# Designing a nanobody against a PaREP1 domain protein

How does a binder hold on to helices whose surface mixes charge and grease? Our target, a PaREP1 domain-containing protein from Thermoproteus, presents glutamates and arginines among hydrophobic side chains. Covering nonpolar surface is generally favorable, but burying a charge without a partner is costly.

Target sequence: MVCERWERLMQQAERQGNKGKALEFKEKLVECLVYQTRSLVAERRLDEAEALIKQGRDVAKKYGIEELSFHLDLAEREIKAIRERRAKATAQSS

Starting nanobody: QVQLVESGGGLVQAGASLRLSCAASGSTLRLLFADMGWYRQAPGKQRELVAAISWDGRTTNYADSVKGRFTISRDRAKNMVYLQMNSLKPEDTAVYYCNFRANWGSVSEESWGQGTQVTVSS

A model of the two together, with the target as the first chain:
Amino acid sequence: MVCERWERLMQQAERQGNKGKALEFKEKLVECLVYQTRSLVAERRLDEAEALIKQGRDVAKKYGIEELSFHLDLAEREIKAIRERRAKATAQSS
Amino acid sequence: QVQLVESGGGLVQAGASLRLSCAASGSTLRLLFADMGWYRQAPGKQRELVAAISWDGRTTNYADSVKGRFTISRDRAKNMVYLQMNSLKPEDTAVYYCNFRANWGSVSEESWGQGTQVTVSS
């Protein structure tokens, strides 16, 4: 699983009662998921990007991370826009 | 959930300098890939771009009217954006607004501060 290391570290810090480290690892988990999604979209690896968005939404729901959902919603909207653009271009050239 | 607060405006004479600051508060995770900028609006005119800086700080863009006089910078660790304004002219008189823009290619979201007044007397 992409970015799973940060999730494991966050959970370990929570079990140890280390709220400061748990927050730090939560931020790294969000940053990792958003960065990887952004990279996949930039490389036009859209099916992989959608799979990561699904994973990221599960993470956002599990931990109540609204900021992660914000970025993933923008990423999904961009993927849809790219695909609509491609479909329109294909229809006009055929 | 991100609030942008501008500061550093005031009344100065032509030729003086001012440094504007923009503090981003609230959930700073929304700013991970945000481009930041300064816009200005004089009475009766449209809001115009003054300077912009990319999310990673590597790319800057300036209005032609301020090139060589104004410098935008950011401190990602403190979630601060700055506008150093040198050699100020009466034409620079305006309300200056901080802006963030979460860009995903053709899709984006924007947020604005309340503004800070800059007045340059001749």

All structures and binding effects here are inferred by computation, not observed. Numbering runs sequentially along each chain, rather than following an antibody scheme.

In the starting model, the binder's CDR1 loop lies against the target's E27, E31, V34, Y35, E67, F70 and H71, while CDR3 reaches R38, L74, R77, E78 and R85. Every swap is in the binder, and each mutant is compared with the template, the best design so far.

## G105D+E109D

At first pass, G105D+E109D seems to hurt predicted binding badly. In CDR3, G105 only grazes the target's E78, while E109 lies along F70 and L74 and forms a salt bridge with R77. The mutant cannot be placed reliably. Aspartate at 109 may be too short, or a new acid at 105 may repel E78.

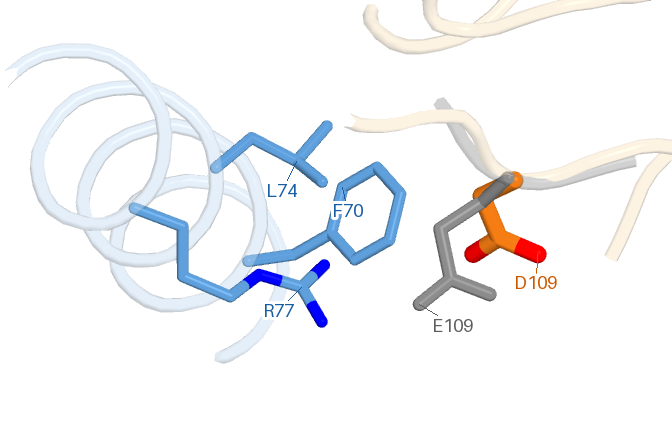
E109D near target F70, L74 and R77, with the old side chain gray, the new one orange and target residues blue. Here and below, any dashes link polar atoms that lie close in one sampled model; the text counts only contacts that most of the models share.

## F33E+S106R

Under F33E+S106R, predicted binding is far worse. F33 in CDR1 rests on the target's V34, Y35 and R38, and S106 in CDR3 hydrogen-bonds to E78 and R85. No dependable complex emerges. Both swaps add charge, one replacing a ring and the other a compact hydroxyl.

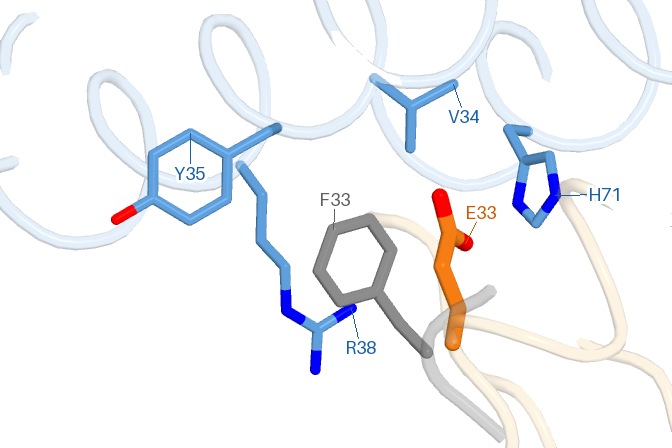
F33E laid onto the earlier pose, with target V34, Y35, R38 and H71.

## F33E+S106Y

Against the template, F33E+S106Y loses heavily on predicted affinity. Tyrosine keeps a hydroxyl at 106 but holds it much farther out, and the binding geometry is again uncertain. The shared F33E is a suspect, though never tested alone.

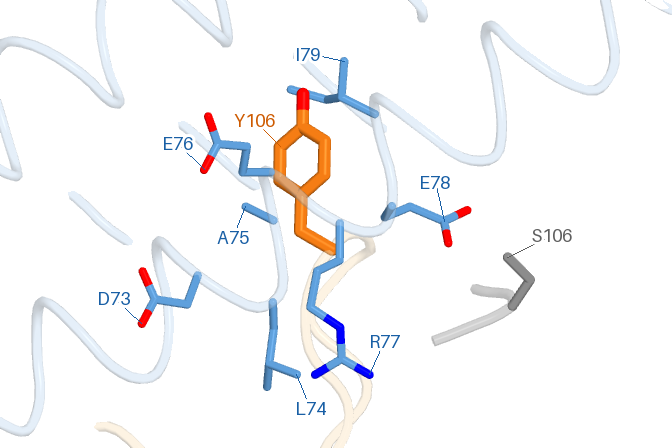
S106Y laid onto the earlier pose, with target residues D73 to I79.

## V107F

V107F alone seems to weaken modelled binding sharply. V107 in CDR3 sits against the target's R77 and E78, with a backbone hydrogen bond to E78. Phenylalanine leaves no trustworthy pose, perhaps because a ring is too bulky for so close an approach.

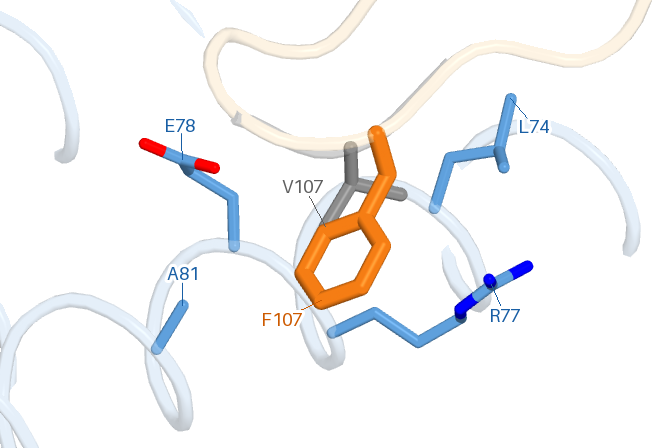
V107F with target L74, R77, E78 and A81.

## N103L

With N103L, expected binding is much poorer. N103 in CDR3 hydrogen-bonds to the target's R38 through its backbone, which leucine could also do, yet the complex becomes uncertain. Contacts do not explain this; the loop's shape may be sensitive here.

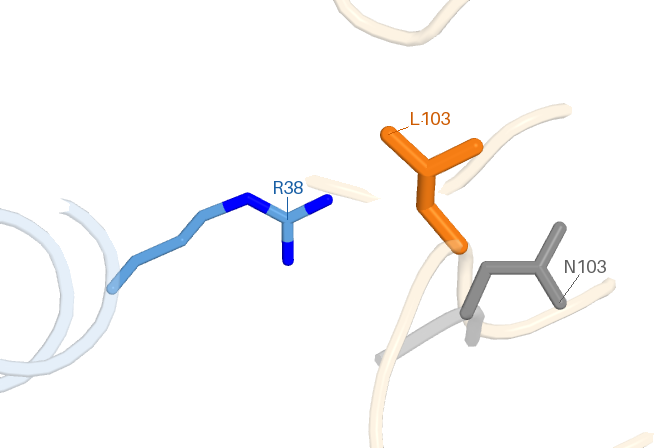
N103L laid onto the earlier pose, with target R38.

## R30Y

Against the template, R30Y wins by a wide margin on predicted affinity. R30 in CDR1 leans on the target's F70, whereas tyrosine covers both F70 and E67. A rigid aromatic face plausibly fits this patch better than a flexible, charged chain. This mutant becomes the template.

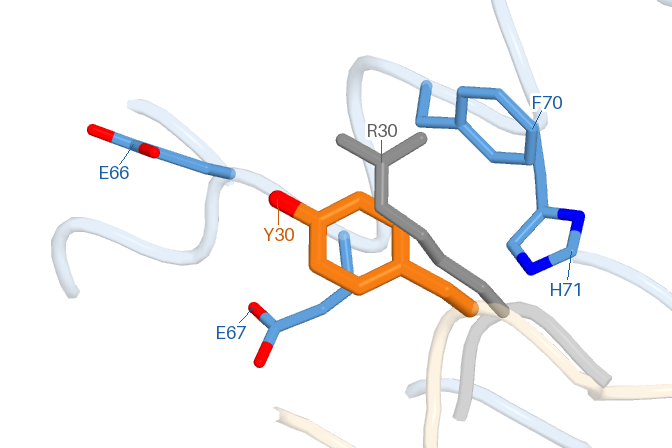
R30Y with target E66, E67, F70 and H71.

## W104I+V107K

A first look at W104I+V107K suggests a large drop in predicted binding. W104 in CDR3 spans the target's T37, R38, L74 and A75, and V107 adjoins R77 and E78. No reliable placement is found. Lost surface at 104, or a lysine beside R77, could be responsible.

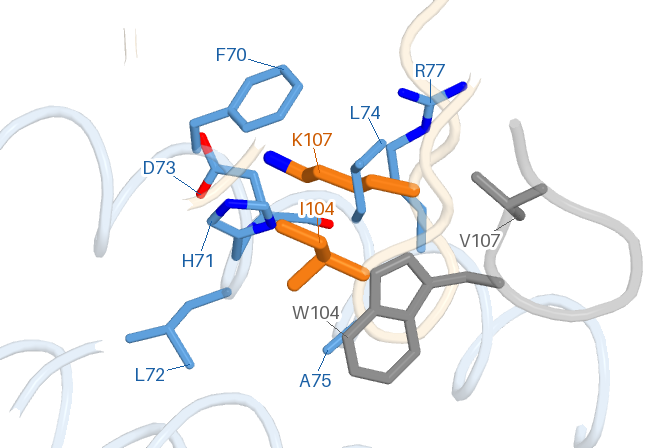
W104I+V107K laid onto the earlier pose, with target F70 to A75 and R77.

## A102V+N103G

Under A102V+N103G, predicted binding is better. In CDR3, A102 only brushes the target's L74, but valine reaches both F70 and L74. G103 keeps the backbone bond to R38. The binder's L32 also gains contact with H71, and V107 with L74. Added nonpolar surface and glycine's flexibility may both help the loop settle. Both swaps are carried forward.

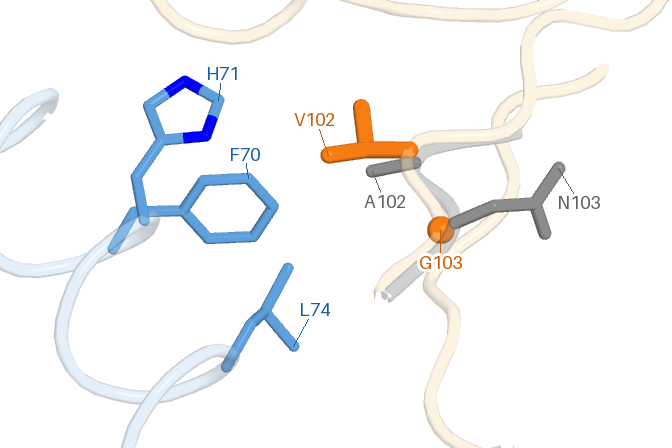
A102V+N103G with target F70, H71 and L74.

## W104Q+E110D

Against the template, W104Q+E110D wins on predicted affinity. Tryptophan spreads over the target's V34, T37, R38, L74, A75 and E78. Glutamine touches R38 and V41 and hydrogen-bonds to the R38 backbone, while the binder's F33 picks up E31. Position 110 in CDR3 has no steady contact either way. A well-placed hydrogen bond may outweigh broad coverage, although the swaps are not separated. Both join the template.

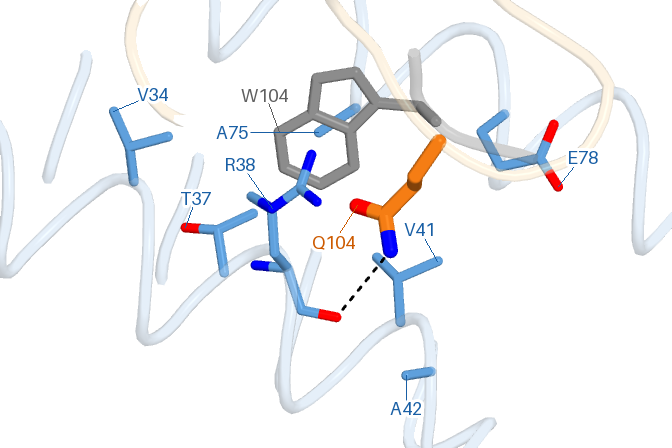
W104Q with target V34, T37, R38, V41, A42, A75 and E78.

## L29F+L32K

L29F+L32K seems to hurt predicted binding severely. In CDR1, L29 contacts the target's E27 and E67; phenylalanine leaves E27 for E66, E67 and F70. L32 covers V30, E31 and H71; lysine keeps only E31 and adds a salt bridge to E67. The binder's F33 gains contacts, but S27 loses its hydrogen bond to E67, and Y30 its hold on E67 and H71. The salt bridge apparently cannot pay for the rearrangement.

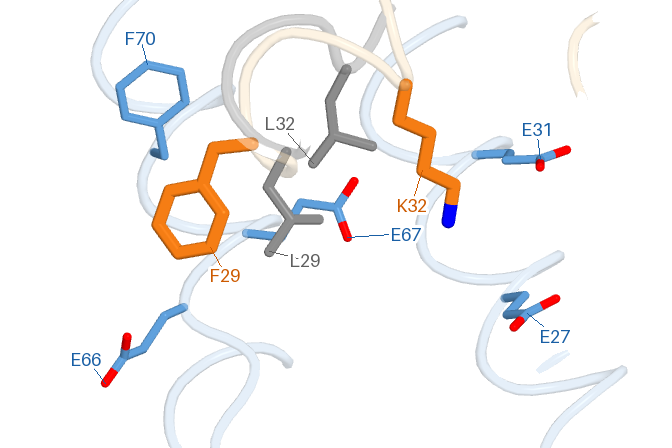
L29F+L32K, the old binder laid onto the new pose, with target E27, E31, E66, E67 and F70.

## Y30N+L31I

Under Y30N+L31I, computed binding is far worse. Asparagine still touches the target's F70 and hydrogen-bonds to H71, but gives up tyrosine's contact with E67. Neighboring L31 only skims H71, and isoleucine makes no lasting contact. The binder's L32 also slips off V30 and H71, suggesting that CDR1 sits less snugly.

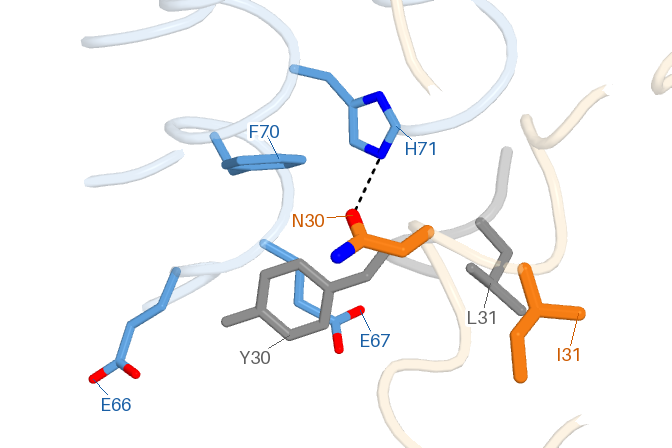
Y30N+L31I with target E66, E67, F70 and H71.

## Y30Q+G103V

Against the template, Y30Q+G103V falls far behind on predicted affinity. Glutamine keeps the target's F70 but loses E67 and the backbone bond to H71. V103 still bonds to R38, and V102 gains contacts, but Q104 loses its hydrogen bond to the R38 backbone. Removing the ring, crowding the loop, or both may be to blame.

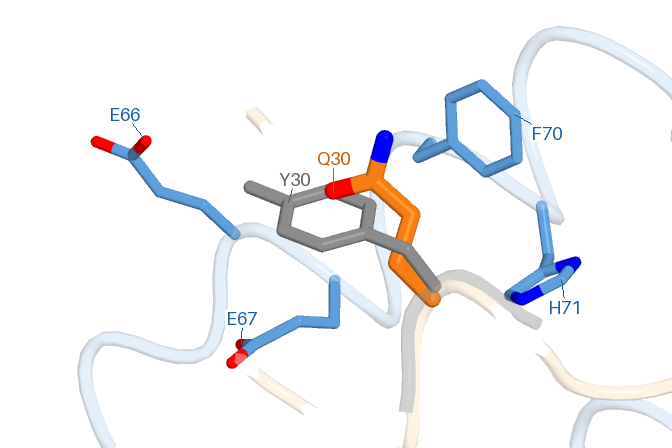
Y30Q with target E66, E67, F70 and H71.

## S106L+V107D

On a quick reading, S106L+V107D costs a great deal of predicted binding, and its position on the target is unresolved. Leucine lacks serine's hydroxyl for the target's E78 and R85. Aspartate brings an acid beside E78, where valine offered nonpolar contact with L74, R77 and E78.

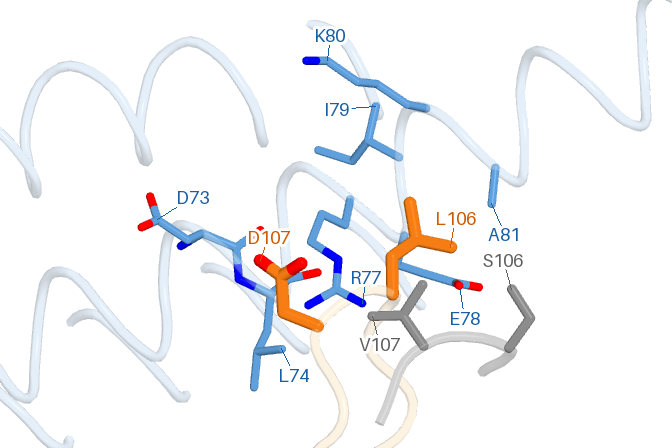
S106L+V107D laid onto the earlier pose, with target D73, L74 and R77 to A81.

## L32S+E109L

With L32S+E109L, expected binding is much weaker. Serine abandons L32's contacts with the target's V30, E31 and H71. Leucine at 109 retains F70 but loses L74 and the R77 salt bridge. The binder's S27, Y30 and G103 also lose hydrogen bonds, so both loops seem to loosen.

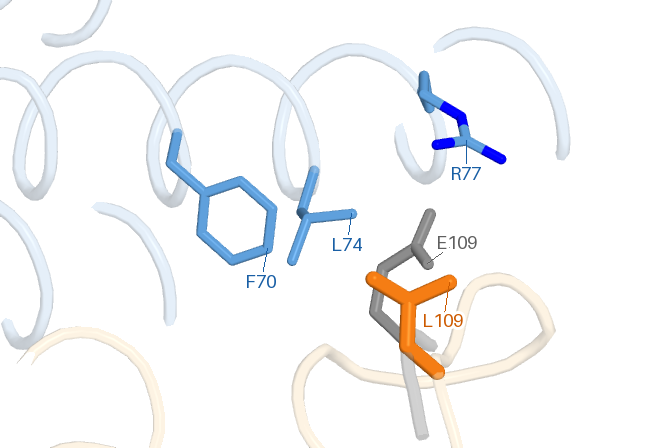
E109L with target F70, L74 and R77.

## Y30R+Q104W

Against the template, Y30R+Q104W, which restores two starting residues, loses on predicted affinity. Arginine keeps tyrosine's contacts and adds a salt bridge to the target's E66. Tryptophan regains broad coverage but forfeits the bond to the R38 backbone, and the binder's L32 leaves H71. More contacts need not mean a better fit.

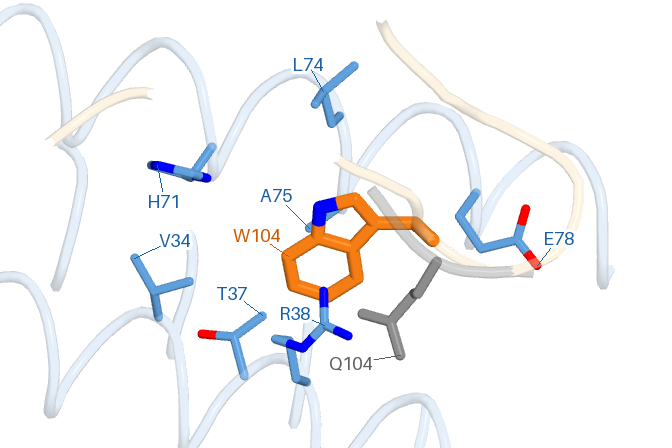
Q104W with target V34, T37, R38, H71, L74, A75 and E78.

## Q104E+S106R

Q104E+S106R appears to reduce modelled binding steeply. Glutamate forms a salt bridge with the target's R38, but loses V41 and cannot donate glutamine's hydrogen bond to the R38 backbone. R106 keeps the backbone bond to E78 but replaces serine's side-chain bonds with a positive charge beside R85, a likely repulsion.

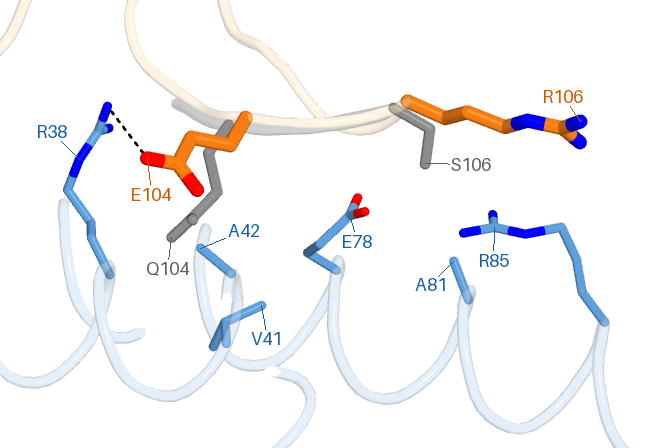
Q104E+S106R with target R38, V41, A42, E78, A81 and R85.

## F33W+S106A

Under F33W+S106A, predicted binding is far worse, with no convincing complex. Tryptophan may overfill F33's place against the target's E31, V34, Y35 and R38, while alanine removes the hydroxyl serving E78 and R85. Either could account for the loss.

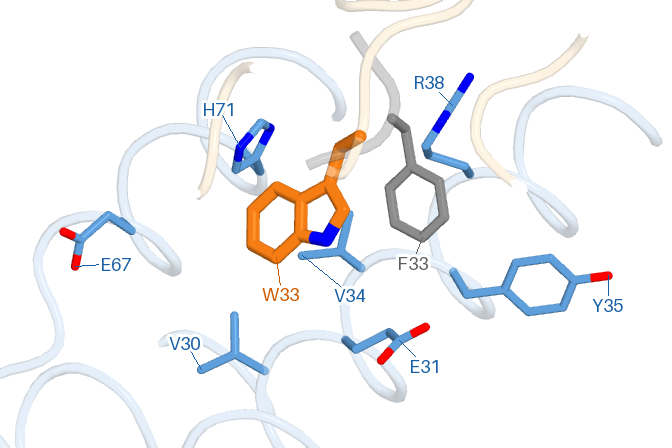
F33W with target V30, E31, V34, Y35, R38, E67 and H71.

## What this target wants

The best design carries R30Y+A102V+N103G+W104Q+E110D. It is predicted to bind far better than the start, with a confidently modelled interface.

Final nanobody: QVQLVESGGGLVQAGASLRLSCAASGSTLYLLFADMGWYRQAPGKQRELVAAISWDGRTTNYADSVKGRFTISRDRAKNMVYLQMNSLKPEDTAVYYCNFRVGQGSVSEDSWGQGTQVTVSS

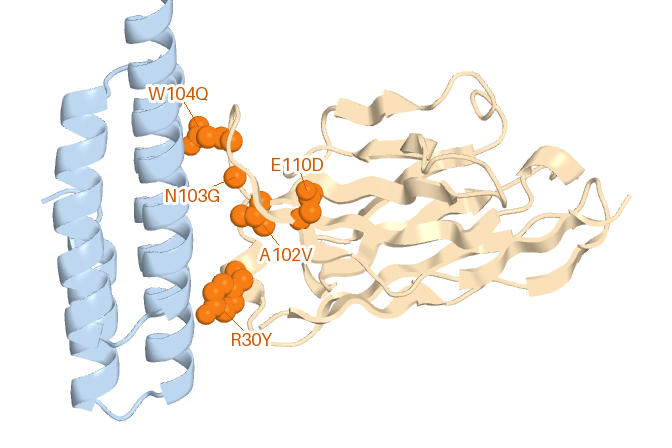
The final complex, target pale blue and binder pale orange, with side chains that differ from the start as orange spheres.

In CDR1, the predictions favor tyrosine at 30 over the target's E67 and F70, leucines at 29 and 32, and phenylalanine at 33 against V34 and Y35. The binder's S27 bonds to E67, and W55 in CDR2 also touches Y35.

In CDR3, they favor valine at 102 paired with glycine at 103, and a neutral hydrogen-bond donor at 104 for the target's R38 backbone. Serine at 106 serves E78 and R85, a compact valine at 107 fits against L74, R77 and E78, and glutamate at 109 reaches R77. Most of these preferences are inferred from paired swaps.

The predictions argue against leucine at 103, a ring at 107, a positive charge beside the target's R85, and trading snug nonpolar contacts or hydrogen bonds for new salt bridges.